Side-chain changes in a minibinder against dTDP-4-dehydrorhamnose 3,5-epimerase

Target, the epimerase from a Nitrososphaerota archaeon (possibly one domain of it): MIHGVGMAELKKNADERGFFAELVREDWKSFLEGDHIVQFSLSQSHPDVIRAWHRHTRGQNDYLVCISGTIRCCVYDDRKGSKTRGELDEFVLSGTDALWLVRIAGDCWHGYKVISQEPALILYGVTKLYNHAKPDEERLAWDDGSVIPTSINGRADDSRAGRSYDWGGPAGP

Starting binder, 73 residues: MRTEVFIYETPGVNGKIYLELWFPDDRKQVVYRLAPSATREQQDQVVEEAVRAYEEGRLEEFKPSLPGAERVR

Predicted complex (target, then binder):
Amino acid sequence: MIHGVGMAELKKNADERGFFAELVREDWKSFLEGDHIVQFSLSQSHPDVIRAWHRHTRGQNDYLVCISGTIRCCVYDDRKGSKTRGELDEFVLSGTDALWLVRIAGDCWHGYKVISQEPALILYGVTKLYNHAKPDEERLAWDDGSVIPTSINGRADDSRAGRSYDWGGPAGP
Amino acid sequence: MRTEVFIYETPGVNGKIYLELWFPDDRKQVVYRLAPSATREQQDQVVEEAVRAYEEGRLEEFKPSLPGAERVR
């Protein structure tokens, strides 16, 4: 797993009326590693939409919950000097299955594809306020040929290792 | 006669297995979620069943025979 990626299952407190779940608490010190979430944003993405590749250069980390729908998430470590440089973490989040909080080191490339029939609703927490005058967002096209992992989920023998990452299947607008 | 299909196997954060099958000739995609205990052989069986269902025009209604398998898409 890439250095700076963390995952925690959230507790749904369910009964016949539905459920209640805490998404993040400041006293989760070991998971947060000193982070403070200062902004939440909500996005909806239609089936087959790909939102990738993004990274931040000013110390922002990202916290993500897939509230509904199902997404395939990727984090790619291209950080100079990182002990996990060249790794791609590839994992699925499904709000209809379980709620998970994912911490992403924001200086890694990251993104997701909606793989469910329903749209995905993504709650996104960040540790730096969005600066409208000087946005901190670097981008590569989702089909950019320069994202070439040397291992996928810790497997250097994955047949896709050494090739540009292919999101597969249909792609939305 | 060969059916063109692209297969993605991706772990869920809870250890479940997601199989994404893309059939480009008809632009059809299906996604199945399997229990964490599903073996490679069981995953291959789900794929074979889905390909057969596609070839027989039954993909829209198809559900894997593997216990605990769910259709996501």

The site on the target includes strand residues Thr70, Arg72 and Glu90 to Val92, with loops around Asp97, Ile115 to Gln117 and Asp166 to Pro170. The binder meets it mainly with four strands. Every structure and binding effect here is a prediction; nothing has been measured. Each variant is built on and compared with the reference, the best design so far.

The first variant, p.Gly12Tyr/p.Val13Leu, ranks worse than the start. In binder strand 1, Tyr12 adds hydrogen bonds and packs against the target's Met1, Met7 and Phe91. Leu13 keeps Val13's contacts with target Met7 and Trp100 but not Phe91 or Leu93, and both positions 11 and 13 lose their backbone hydrogen bonds to target Val92. The added bulk may disturb that strand pairing.

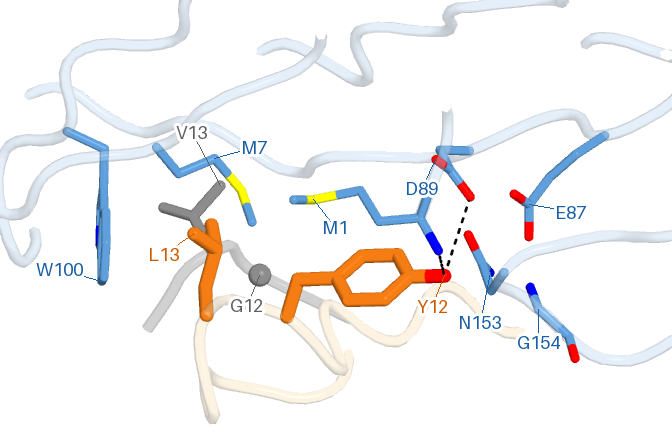
Mutations p.Gly12Tyr/p.Val13Leu near target Met7, Asp89 and Trp100, with old side chains gray, new ones orange and the target blue. Dashes in these pictures mark polar contacts in a single prediction; only those that persist from model to model count as bonds in the text.

With p.Glu20His, the design ranks far worse. Glu20, in binder strand 2, forms a salt bridge with target Arg72 and lies against Ile115. Histidine cannot supply that negative charge, a likely reason why the variant has no reliably predicted pose.

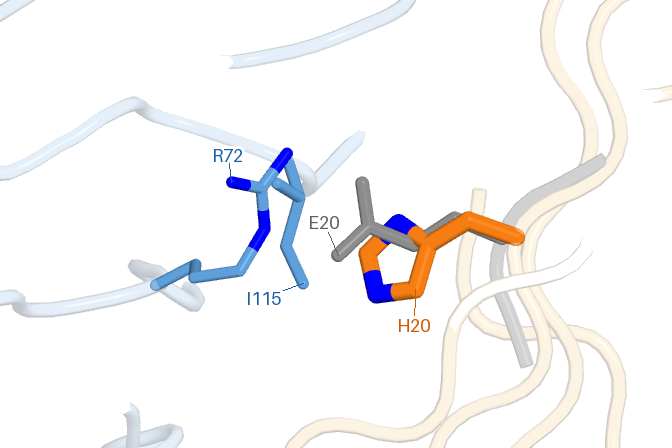
p.Glu20His laid onto the reference pose, beside target Arg72 and Ile115.

The pair p.Glu9Asp/p.Thr10Trp also ranks far worse. Binder position 9 has little contact either way, but Thr10 nestles among target Arg72, Glu90, Phe91 and Val92, whereas Trp10 only grazes the surface. The indole is probably too large, although this variant does not separate the mutations.

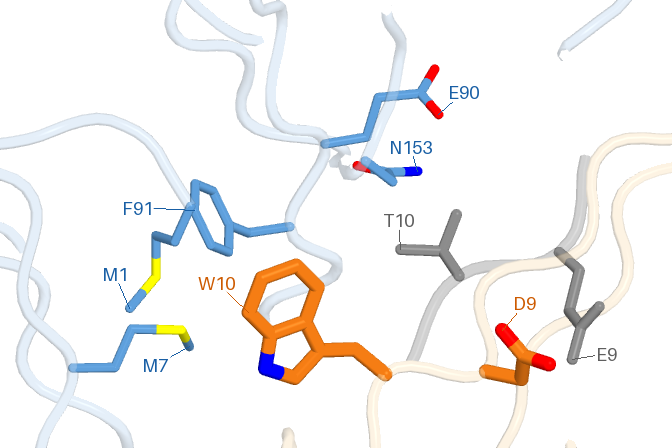
p.Glu9Asp/p.Thr10Trp near target Glu90, Phe91 and Asn153, with the old binder laid onto the new pose.

Next, p.Tyr8Leu/p.Val31Thr ranks far worse. Tyr8, in binder strand 1, rests on target Arg72 and Gly168 and hydrogen-bonds to the Asp166 backbone; leucine keeps only the Arg72 contact. In strand 3, the more polar Thr31 nearly loses Val31's hold on target Ile115. Either loss could matter.

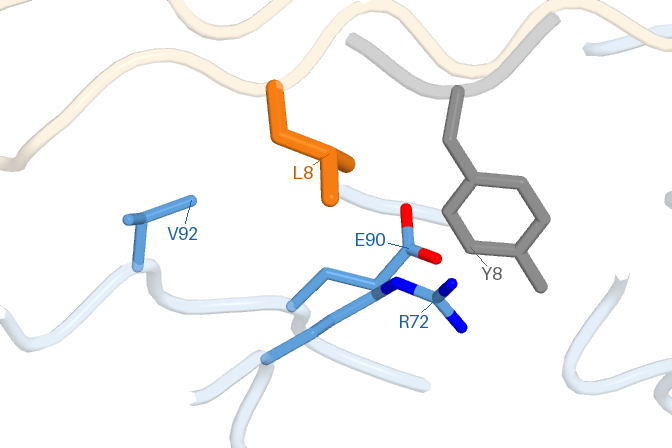
p.Tyr8Leu near target Arg72, Glu90 and Val92, with the old binder laid onto the new pose.

For p.Glu20Phe, the ranking is far worse. No dependable pose emerges. A phenyl ring could in principle suit target Ile115, but it apparently cannot stand in for the carboxylate facing Arg72.

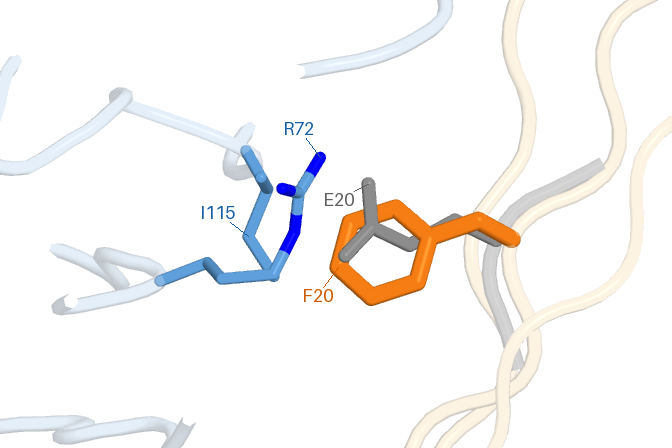
p.Glu20Phe laid onto the reference pose, beside target Arg72 and Ile115.

On its own, p.Thr10Phe ranks far worse. The ring still touches target Arg72 and Glu90 but gives up Phe91 and Val92, and binder Glu20 comes off Ile115. Together with the tryptophan result, this suggests room for only a compact side chain.

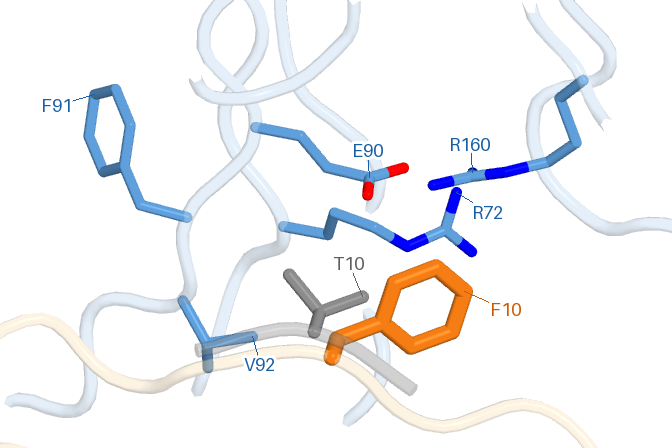
p.Thr10Phe among target Arg72, Glu90, Phe91 and Val92.

The variant p.Val13Pro/p.Gln29Tyr ranks better and becomes the reference. Pro13 sits against target Asp97 and Trp100. Lacking an amide hydrogen, it gives up Val13's backbone bond to Val92, though binder Pro11 keeps its own. In strand 3, Tyr29 retains the glutamine's contact with target Pro170 and also reaches Ile115, a nonpolar surface that suits a ring. Binder Arg73 gains hydrogen bonds to target Ser116 and Gln117. Neither mutation can be credited alone.

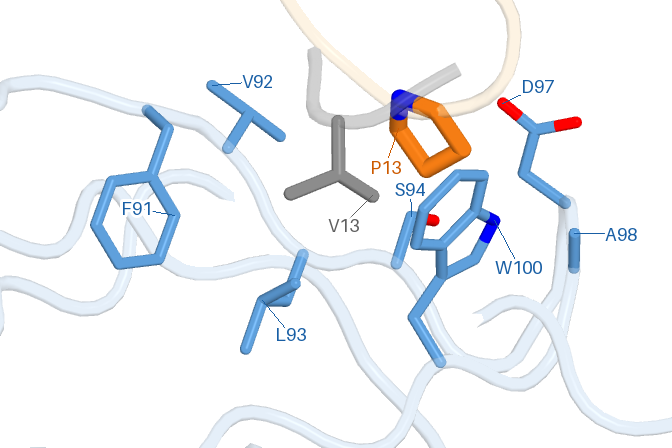
p.Val13Pro near target Val92, Asp97 and Trp100.

Against this new reference, p.Glu20Ala/p.Arg33Ala ranks far worse. The pose becomes uncertain. Binder Arg33 only brushes target Thr96 and Asp97 in the reference, so the likelier cause is losing Glu20's salt bridge to target Arg72.

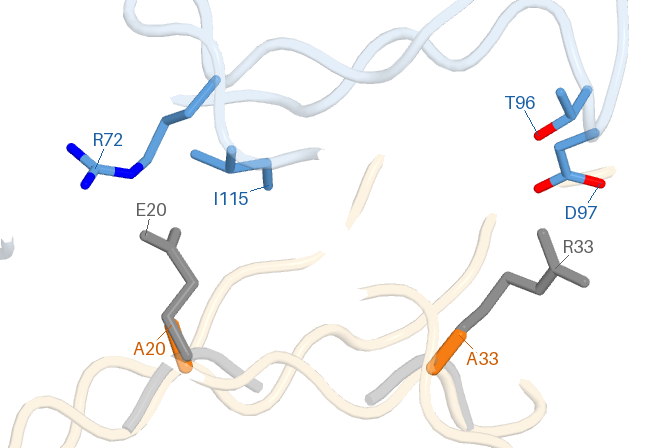
p.Glu20Ala/p.Arg33Ala laid onto the reference pose, near target Arg72, Asp97 and Ile115.

Introducing p.Trp22Thr gives a design that ranks far worse. Trp22, in binder strand 2, covers target Gly169 and Pro170. Threonine hydrogen-bonds to the Gly169 backbone but leaves Pro170, and binder Tyr29 slips off Ile115. A broad ring seems worth more on this loop than an extra polar bond.

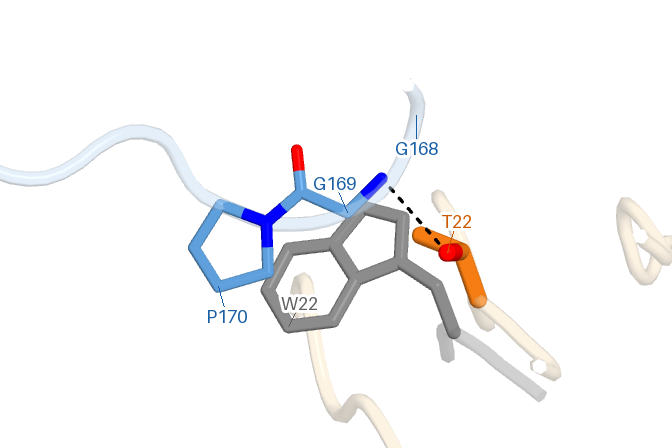
p.Trp22Thr beside target Gly168, Gly169 and Pro170.

The mutation p.Tyr8Arg ranks better and is carried forward in the reference. Like tyrosine, arginine lies along target Arg72 and bonds to the Asp166 backbone. It drops the Gly168 contacts but adds a salt bridge with Glu90 and hydrogen bonds to Tyr165 and the Trp167 backbone. These partners appear to outweigh the repulsion expected from nearby target Arg72 and Arg160.

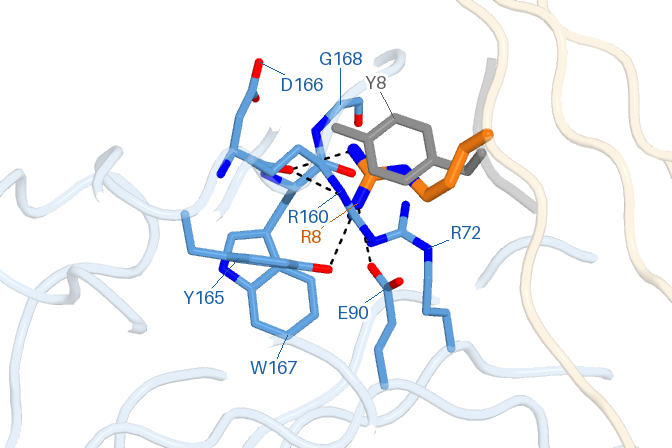
p.Tyr8Arg among target Arg72, Glu90, Arg160 and Tyr165 to Gly168.

With p.Asn14Phe/p.Val72Leu, the ranking is worse. In a binder loop, Phe14 trades the asparagine's hydrogen bond to target Glu9 for packing on Glu9, Ala98 and Trp100. In strand 4, binder Val72 fits against target Thr70 and Ser116 and pairs its backbone with Gln117, while leucine makes only glancing contact. Either the lost polar bond or the looser strand could be responsible.

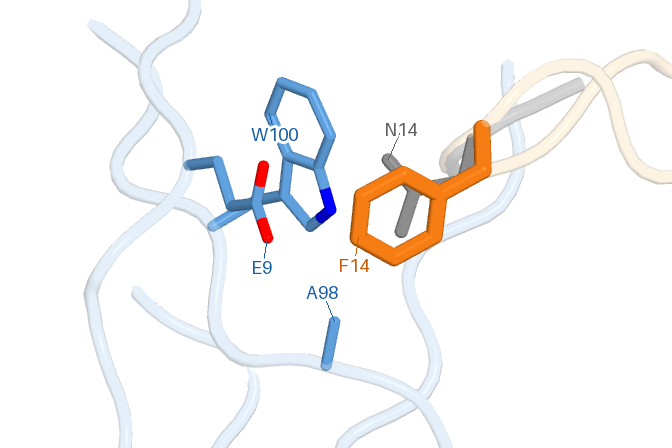
p.Asn14Phe near target Glu9, Ala98 and Trp100.

The variant p.Asp25Glu ranks about the same, so the reference stays. This binder loop position has no lasting contact with the target as either acid.

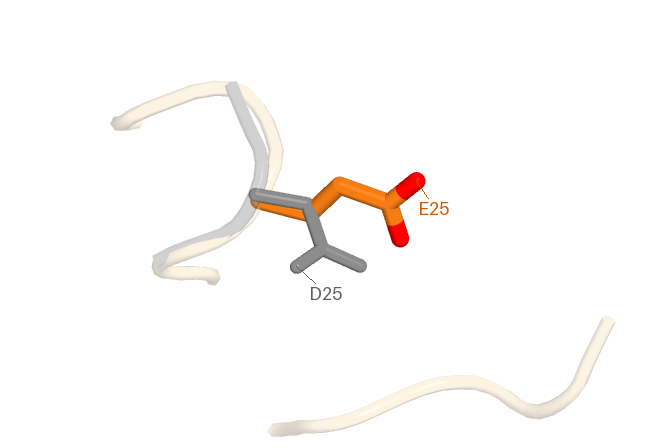
p.Asp25Glu, with no target residue close enough to be drawn.

Combining p.Glu20Leu/p.Val31Met ranks far worse. The complex cannot be placed with confidence. Both original binder residues touch target Ile115, and methionine may fit there poorly, but removing the acid opposite Arg72 is a sufficient explanation given the earlier single mutations.

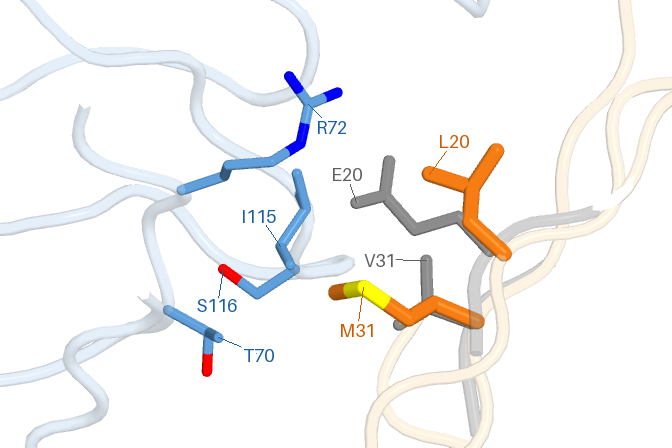
p.Glu20Leu/p.Val31Met laid onto the reference pose, near target Thr70, Arg72 and Ile115.

The variant p.Arg8Ile/p.Arg27Met ranks far worse. Ile8 still touches target Arg72 but loses the Glu90 salt bridge and the hydrogen bonds to Tyr165 through Trp167, while binder Tyr29 and Val31 leave Ile115. Binder Arg27 merely skims target Pro170 and Met27 makes no stable contact, so position 8 is the stronger suspect, echoing leucine there.

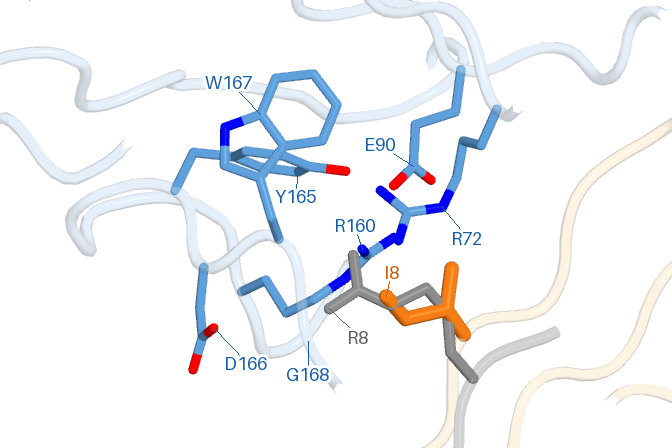
p.Arg8Ile among target Arg72, Glu90 and Tyr165 to Gly168.

For p.Lys16Gln, the ranking is essentially unchanged, and it is not adopted. Binder strand 2 loses its salt bridge to target Asp97, while binder Pro13 and Asn14 gain contacts with target Leu93 and Trp100 respectively. The bridge seems dispensable, or at least readily offset.

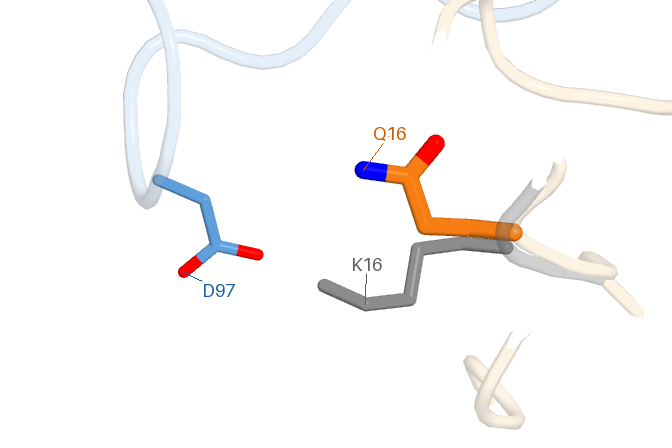
p.Lys16Gln beside target Asp97.

The pair p.Asn14Phe/p.Lys16Arg ranks worse. Arg16 preserves the salt bridge to target Asp97, while Phe14 touches target Glu9 and Ala98 without asparagine's hydrogen bond. Both variants carrying Phe14 rank lower, which casts suspicion on it, but it is never tested alone.

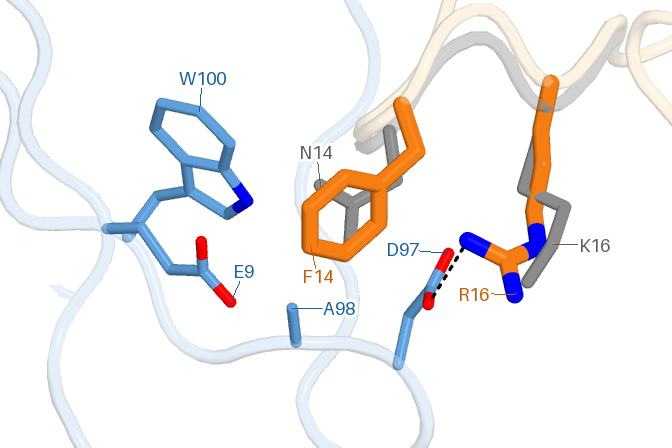
p.Asn14Phe/p.Lys16Arg near target Glu9, Asp97, Ala98 and Trp100.

The best design overall is p.Tyr8Arg/p.Val13Pro/p.Gln29Tyr, which ranks far better than the start and has a confidently predicted interface.

Final sequence: MRTEVFIRETPGPNGKIYLELWFPDDRKYVVYRLAPSATREQQDQVVEEAVRAYEEGRLEEFKPSLPGAERVR

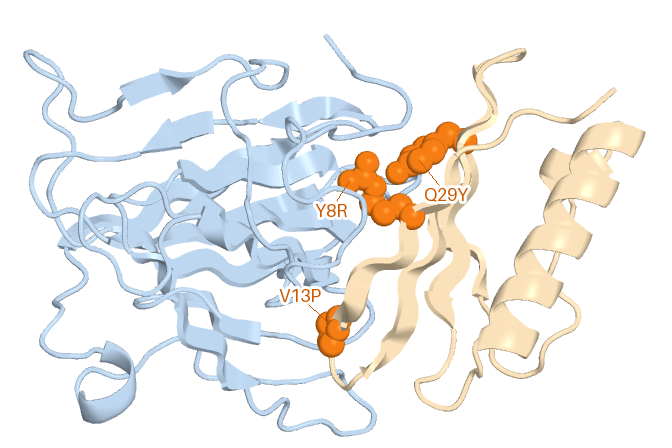
The final complex, with the target pale blue, the binder pale orange and the changed side chains as orange spheres.

For this target, the predictions favor an acid at binder position 20, facing target Arg72; every replacement tried there leaves the pose uncertain. Position 8 prefers a long hydrogen-bond donor, with arginine best among those tried, reaching target Glu90 and the Tyr165 to Trp167 loop. Position 10 favors compact threonine, beside the backbone bond from binder Pro11 to target Val92. Trp22 should cover target Gly169 and Pro170. Pro13 against target Trp100 and Tyr29 across Ile115 and Pro170 are favored as a pair.

The predictions argue against aromatics at binder position 10, branched aliphatics at 8 and shrinking 22. On weaker evidence from paired mutations, they favor keeping Gly12, Asn14, Val31 and Val72. Glutamine at 16 and glutamate at 25 are tolerated without predicted benefit.